The site on this DUF1801 domain-containing protein, from an unclassified Arthrobacter, posed a mixed chemical problem. A binder had to cover aromatic and methionine side chains, and also accommodate strands and loops bearing hydroxyl groups, histidines and positive charges.

The target sequence was: MDSVDEALAAIKNPQRTCLQRIVAVARDAAPEAVAGTSYGMPVLKVDGKPLIGFTVSARHLSVHPFSPAVIDRLRATLDGFALSKGTVRFTPEHTLPDEAVRELVLARRAEIRGTA

The starting design, a helical minibinder of 93 residues, was: MSEVQKSLEALIEFMRDNDVSDKAEEYKKLLEFLFKELARETAARYGYDSKELDFLYSEVEWMVDDFFEDLEENGFFTEAAIDDAYKLFRRLA

Backbone model:
């Protein structure tokens, strides 16, 4: 049981099911990613660097590609979601489309590897 | 716990238990300051670079804004707002 799976198991529904889907899409997009912890949160990592992480609050969910540049490049794809430097906020009722998650992961991976 | 951690926990607890509306802007600045000090301690401990620290600052700023919007909307800090502040504290501590 990796740290991401442990973190997901501790989250209540509907937040858990929502984040499980996002993690599944992320793992499909970057199958070499390994689970870890960065900044006190569960993350998937490639080449030892944080690829995507998630957090839960009372009012929203967040995913973190940890990159303002990735967020800026995908701003049109992320239309309708609250954004900051390195964070996308959403809810189970208005979640990220699978393709948006895939694009975030692929863009961040390319950035990590210097191919962006 | 560091002195920053002790001060921050005490501030959150104080705001949970007391009406700070008269001085909301001052308390907002103080909460943001202490959380950013905590982020700097965390960055020093784990060797985070300036981009990683900027990410943490952004998360602090957004949470603090939400926290004080909660006060403005409700006239008090809800349990949800207090829980979110403690979650960020635990994540960074």
């Amino acid at each position: 049981m990796d740290s991401v799976d442990e973190a997901l198991a501790a989250i209540k529904n509907p937040q858990r099911t929502c984040l499980q889907r996002i993690v599944a899409v992320a793992r499909d997009a970057a199958p070499e990613a390994v689970a870890g912890t960065s900044y006190g949160m569960p993350v998937l990592k490639v080449d030892g660097k944080p690829l995507i992480g998630f957090t839960v609050s009372a009012r929203h969910l967040s995913v973190h590609p940890f990159s303002p540049a990735v967020i800026d490049r995908l701003r049109a794809t992320l239309d309708g979601f609250a954004l900051s430097k390195g964070t996308v906020r959403f809810t189970p009722e208005h979640t990220l489309p699978d393709e948006a998650v895939r694009e975030l992961v692929l863009a961040r991976r390319a950035e990590i590897r210097g191919t962006a | 716990m560091s002195e920053v951690q002790k001060s921050l926990e005490a501030l959150i607890e104080f705001m949970r238990d007391n009406d700070v509306s008269d001085k909301a802007e001052e308390y907002k600045k103080l909460l943001e300051f202490l959380f950013k000090e905590l982020a700097r301690e965390t960055a020093a401990r784990y060797g985070y670079d300036s981009k990683e620290l900027d990410f943490l600052y952004s998360e602090v700023e957004w949470m603090v804004d939400d926290f004080f919007e909660d006060l403005e909307e409700n006239g008090f800090f809800t349990e949800a707002a207090i829980d979110d502040a403690y979650k960020l504290f635990r994540r960074l501590a």

All structures and effects on binding described here were computed, and none was tested by experiment. Every edit was made in the binder, and each variant was compared with the parent sequence, meaning the best design up to that point.

The first variant combined M63R, in the third helix, with A80L, in the fourth. Met63 had grazed target Arg89, and Ala80 had grazed target Ala58. After these edits, predicted affinity was lower. Arg63 made a hydrogen bond to target Thr55 and Leu80 stayed marginal, while binder Arg91 lost its packing on Thr55. The new arginine may simply have displaced an existing contact.

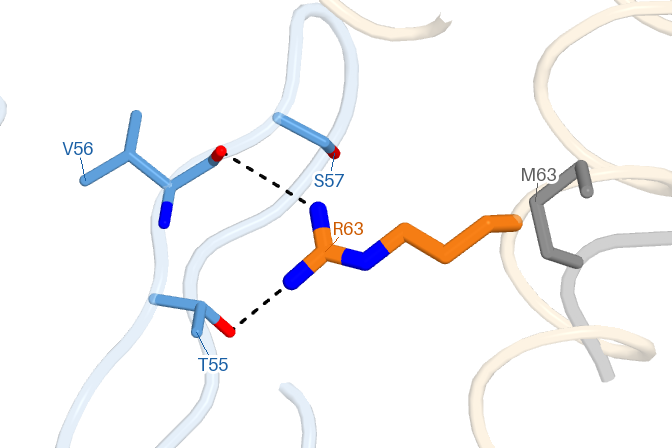
M63R is shown near target Thr55, Val56 and Ser57, with the old side chain gray, the new one orange and target residues blue. Only one of the repeated predictions is pictured each time, with dashes for its possible hydrogen bonds; the text counts only contacts that most of the models share.

E52M, D70K and N74K all fell in the third helix. Glu52 had packed against and hydrogen-bonded to target Tyr39, Asp70 had formed a salt bridge with target Arg59, and Asn74 had brushed that same arginine. Versus the parent sequence, the variant was predicted to bind far worse. It could not be placed reliably on the target. Lysines beside Arg59 plausibly turned attraction into repulsion, although the lost hydrogen bond could also have mattered.

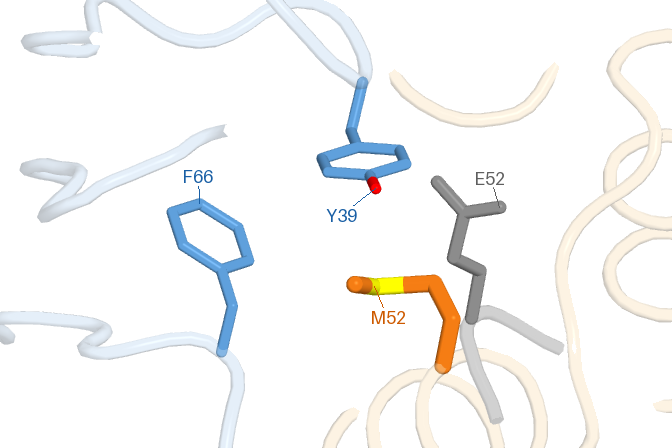
E52M is shown with target Tyr39 and Phe66.

Next came Y48F, S58D and W62E. Tyr48, in a binder loop, had rested on target Tyr39. In the third helix, Ser58 had hydrogen-bonded to target Ser84 and touched Lys85, while Trp62 lay across target Ala82, Leu83, Ser84, Thr87 and Arg89. With these edits, predicted binding weakened sharply. No dependable complex emerged. Losing the broad indole surface was a likely contributor, but the edits were not separated.

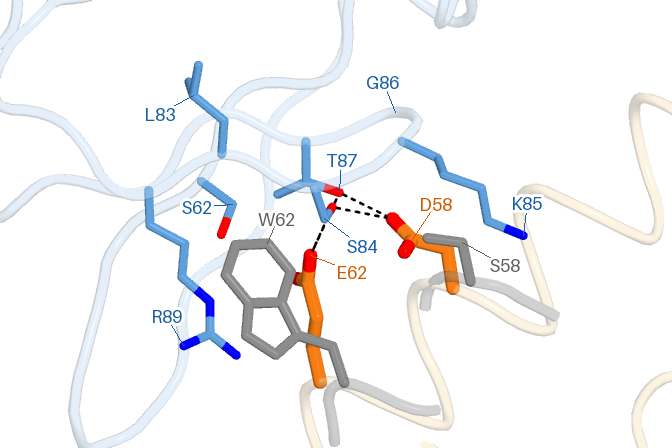
W62E and S58D are shown with target Ser62, Leu83 through Thr87, and Arg89.

E52F alone replaced the glutamate that had packed on and hydrogen-bonded to target Tyr39. Relative to the parent sequence, it probably bound worse, according to the model. Phe52 packed on target Tyr39 and Phe66, but binder Phe55 lost target Tyr39 and Met41, and binder Arg91 also lost Met41. The added ring apparently gave up a hydrogen bond and unsettled its neighbors.

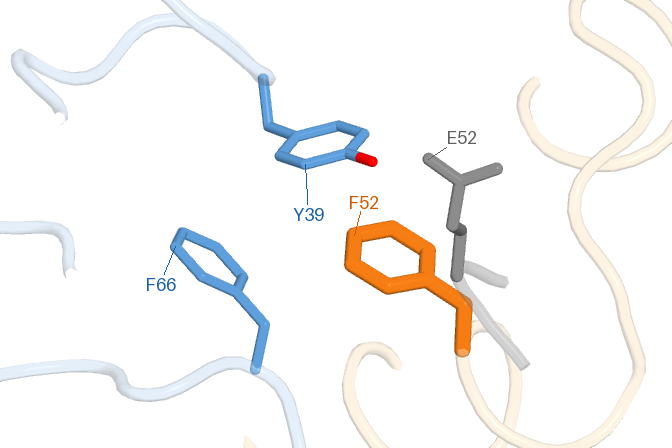
E52F is shown beside target Tyr39 and Phe66.

D84Y, K87R and R91K altered the fourth helix. Asp84 had touched target Ser57 and hydrogen-bonded to the backbone of Ala58. Lys87 had skimmed target Val56 and Ser57, and Arg91 had lain against target Tyr39, Gly40, Met41 and Thr55. Judged against the parent sequence, the edits greatly diminished predicted binding. The binder's position became uncertain. Replacing the short aspartate with tyrosine was the most drastic chemical change, though any of the edits could have contributed.

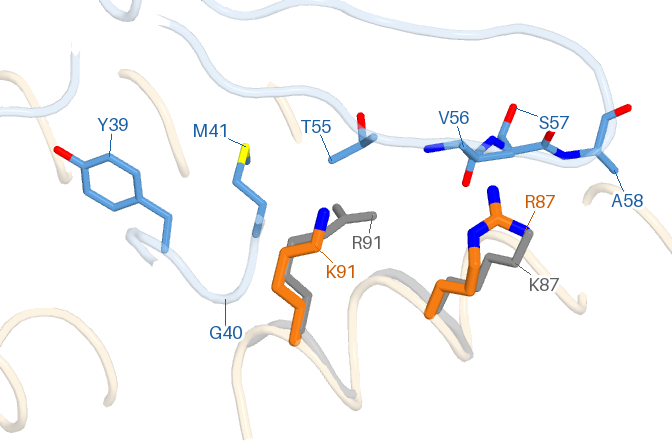
R91K and K87R are shown near target Tyr39 through Met41 and Thr55 through Ala58, with the variant laid onto the earlier design's pose.

D84L changed only the aspartate that met target Ser57 and the Ala58 backbone. The prediction for this edit was much weaker binding, with no trustworthy placement. Leucine is not much larger than aspartate but cannot accept a hydrogen bond, which suggested that the polar link to the backbone mattered.

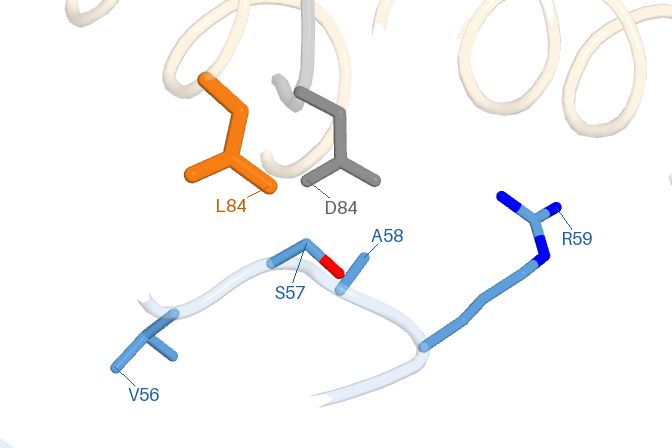
D84L is shown with target Val56, Ser57, Ala58 and Arg59.

S21T changed a loop residue with no steady target contact, and E52Q changed the glutamate bonded to target Tyr39. After these edits, predicted affinity was higher, and both were carried into the parent sequence. Gln52 kept the hydrogen bond and the packing, while Thr21 stayed off the interface. A neutral amide may have suited the aromatic surroundings better than a charge, but the contacts did not explain the gain or show which edit supplied it.

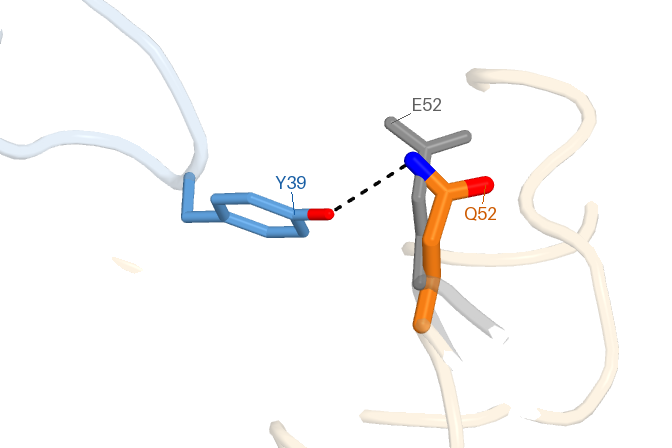
E52Q is shown beside target Tyr39.

Y48F, S58H and D84S were then combined. Tyr48 had packed on target Tyr39, Ser58 now only grazed target Ser84 and Lys85, and Asp84 had sat against target Ser57 and Ala58, bonded to the latter's backbone. Versus the parent sequence, the variant was expected to bind far worse. No convincing arrangement was found. Serine may have been too short to replace the aspartate, although the other edits clouded that reading.

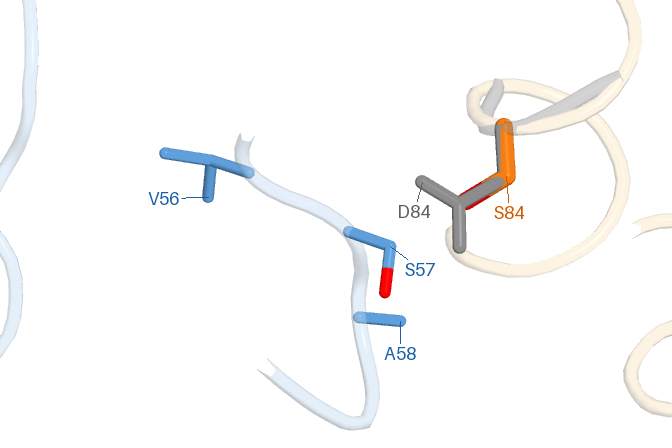
D84S is shown near target Val56, Ser57 and Ala58, with the variant laid onto the earlier design's pose.

E59D, D66S and E69T changed acidic residues along the third helix. Glu59 had hydrogen-bonded to target Thr87, Asp66 had engaged target His60 and Arg89, and Glu69 had formed a salt bridge with target Arg59. With these edits, modeled binding fell steeply. The complex could not be predicted with confidence. Shortening one acid and removing the others probably left this basic patch without enough partners.

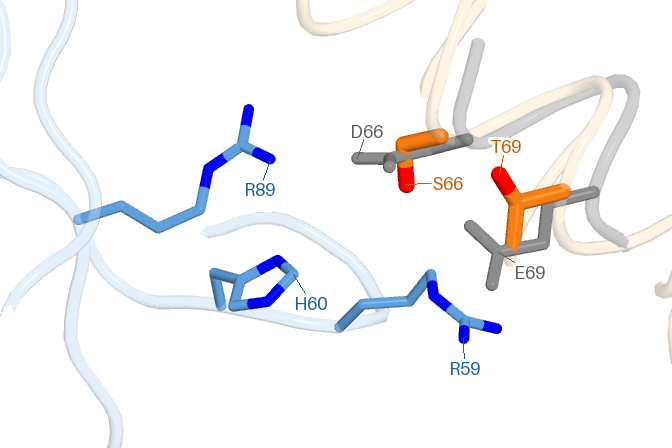
D66S and E69T are shown with target Arg59, His60 and Arg89.

Q52E restored glutamate where glutamine had bonded to target Tyr39, and D54A removed a third-helix aspartate lying at the edge of target Lys85. Relative to the parent sequence, the pair probably bound worse in the model. The contacts were essentially unchanged and offered no explanation. The result fitted a preference for glutamine at binder position 52, but also the loss of a favorable charge near Lys85.

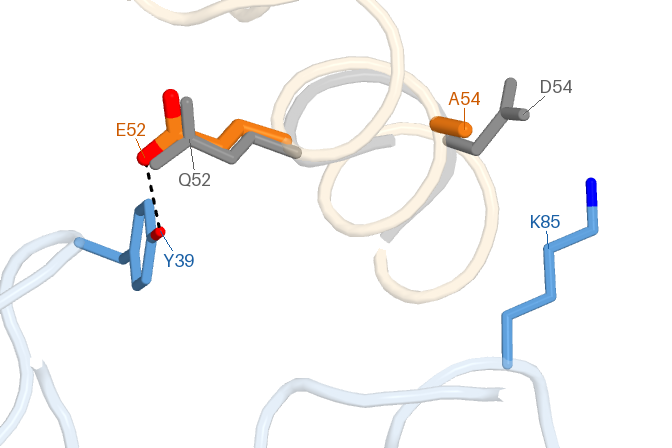
Q52E and D54A are shown with target Tyr39 and Lys85.

M63W enlarged the methionine that had only brushed target Arg89. Judged against the parent sequence, it diminished predicted binding. Trp63 made the same glancing contact, so the extra bulk evidently found no useful surface, and the cause of the loss was unclear.

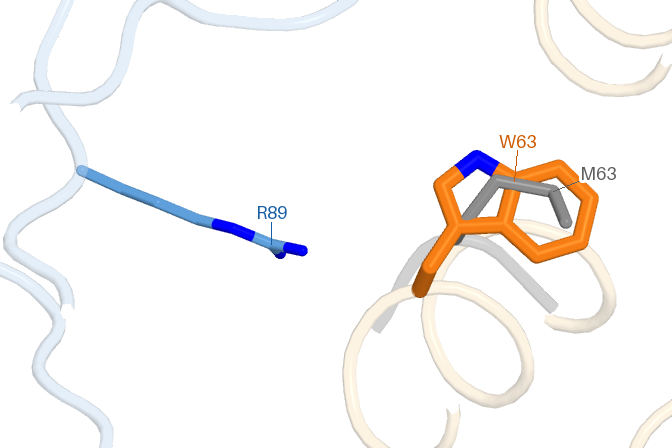
M63W is shown near target Arg89.

L56S replaced a third-helix leucine that had packed against target Tyr39. The computed verdict was a large loss of binding, and the binder had no well-defined position. A small polar side chain presumably failed to cover the tyrosine ring, and may also have weakened the helix.

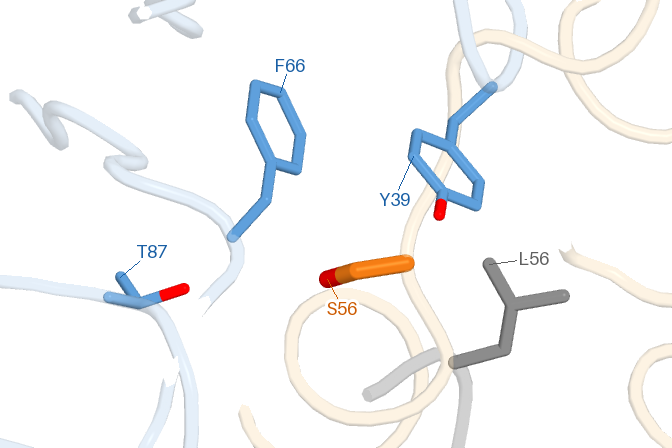
L56S is shown near target Tyr39, Phe66 and Thr87, with the variant laid onto the earlier design's pose.

D66Y removed the aspartate that had a hydrogen bond to target His60 and a salt bridge to target Arg89. After this edit, predicted affinity was far lower. The binder adopted a different pose, with Tyr66 against target Met41 and His64. A bulky neutral ring seemed unable to serve the polar spot that the aspartate had occupied.

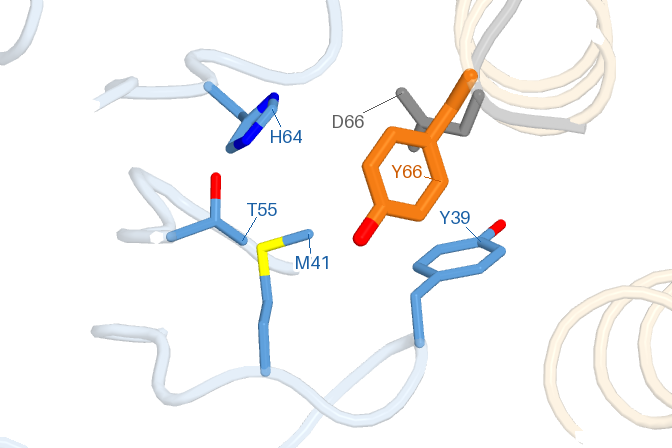
D66Y is shown with target Tyr39, Met41, Thr55 and His64, with the old binder laid onto the new pose.

Another variant joined F55W, S58D and R91F. Phe55, in the third helix, had nestled among target Tyr39, Met41, His64, Phe66 and Gly86. Ser58 had lightly touched target Ser84 and Lys85, and Arg91 had packed on target Tyr39, Gly40 and Met41. Versus the parent sequence, it was predicted to bind much worse. No reliable pose resulted. Tryptophan may have overfilled the phenylalanine's space, but that edit was never tested alone.

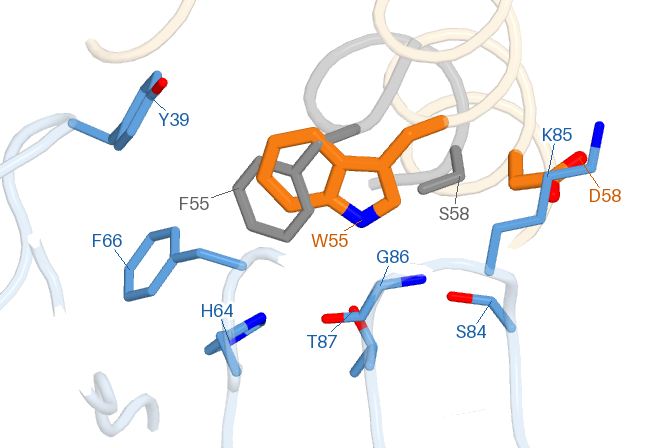
F55W and S58D are shown with target Tyr39, His64, Phe66 and Ser84 through Thr87.

T42F changed a second-helix threonine that had made no steady contact with the target. With this edit, predicted binding improved, and it joined the parent sequence. Phe42 packed on target Tyr39. Binder Tyr48 also gained a hydrogen bond to the Tyr39 backbone, and binder Lys87 gained one to the backbone of target Val56. The ring likely helped enclose the tyrosine from a previously unused position.

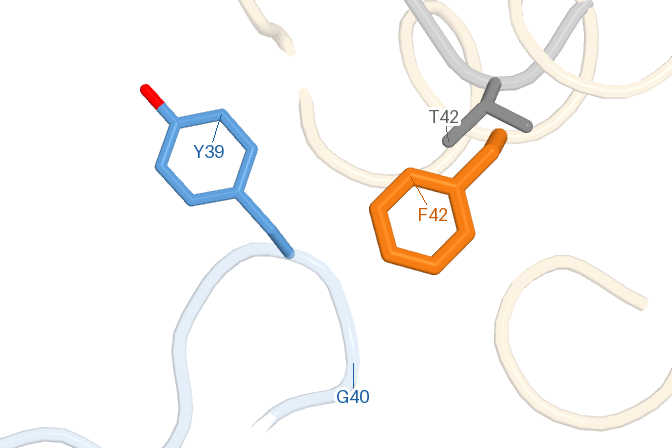
T42F is shown with target Tyr39 and Gly40.

S7K, in the first helix, came with S50A and D65K, in the third. None of the old residues had steadily touched the target. Relative to the parent sequence, the variant probably bound better, as modeled, and all three edits were kept. The new residues also stayed clear of the target, but other contacts shifted. Binder Asp54 and Glu59 gained salt bridges to target Lys85 and Arg89, respectively, while binder Asp66 lost its bridge to Arg89. Binder Trp62 gained a hydrogen bond to target His60 and left Leu83 and Thr87. The benefit was presumably indirect, through helix stability or charge distribution, and could not be assigned to one edit.

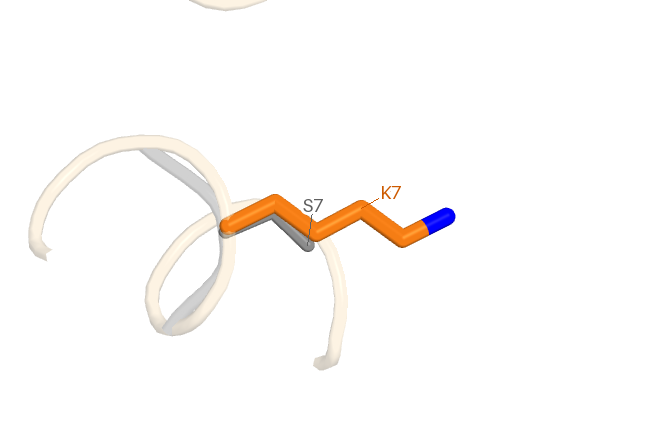
S7K is shown, with no target residue close enough to be drawn.

W62D replaced the tryptophan that had hydrogen-bonded to target His60 and packed on His60, Ala82, Ser84 and Arg89. Judged against the parent sequence, it reduced predicted binding. Asp62 hydrogen-bonded to Ser84 and touched Arg89, and binder Asp66 regained its salt bridge to Arg89, but binder Glu59 lost its bonds to target Thr87 and Arg89. The new polar contacts apparently could not repay these losses and the missing indole.

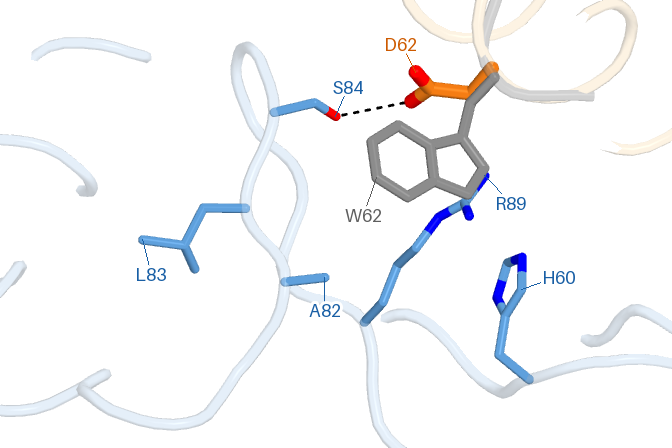
W62D is shown with target His60, Ala82, Leu83, Ser84 and Arg89.

F42M and R91Y changed residues that had packed on target Tyr39 and Gly40, respectively. The prediction was for far weaker binding. Both replacements kept those contacts, and binder Ser58 gained a hydrogen bond to target Ser84 while leaving Lys85. However, binder Tyr48 lost its bond to the Tyr39 backbone, and binder Trp62 lost its packing on Ser84. The fit around Tyr39 may have loosened, though the contacts accounted only partly for so large a drop.

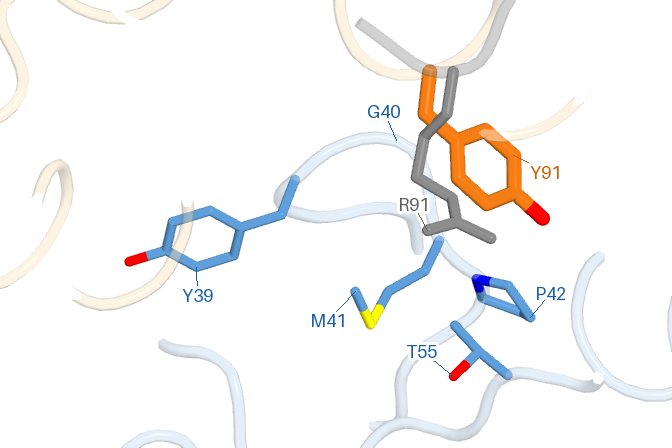
R91Y is shown with target Tyr39, Gly40, Met41, Pro42 and Thr55.

The best design carried S7K, S21T, T42F, S50A, E52Q and D65K. It was predicted to bind far better than the starting design, with a confidently modeled interface.

Its sequence was: MSEVQKKLEALIEFMRDNDVTDKAEEYKKLLEFLFKELAREFAARYGYDAKQLDFLYSEVEWMVKDFFEDLEENGFFTEAAIDDAYKLFRRLA

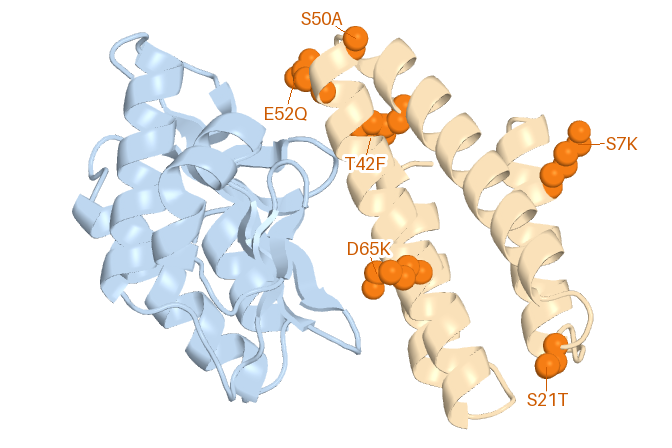
The final complex is shown with the target pale blue, the binder pale orange and the side chains that differ from the start as orange spheres.

Taken together, the predictions favored enclosing target Tyr39 with binder Phe42, Tyr48, Phe55 and Leu56, plus a hydrogen-bonding side chain at position 52, where glutamine appeared preferable. Single edits supported Phe42 and Leu56, whereas Tyr48, Phe55 and the nearby Arg91 were changed only in combinations. Along the target's strands, they favored a broad aromatic at binder position 62 and aspartate at 66, near target His60. Aspartate at binder position 84 appeared important for holding the backbone of target Ala58. In the best design, acids at binder positions 54, 59, 70 and 73 complemented target Lys85, Arg89 and Arg59.

The predictions argued against shrinking binder Leu56 or Trp62, putting hydrophobic bulk at binder positions 52, 66 or 84, enlarging Met63, and, less certainly, placing positive charges opposite target Arg59. The favored designs added cover around target Tyr39 while keeping polar partners for the backbone and basic side chains around it.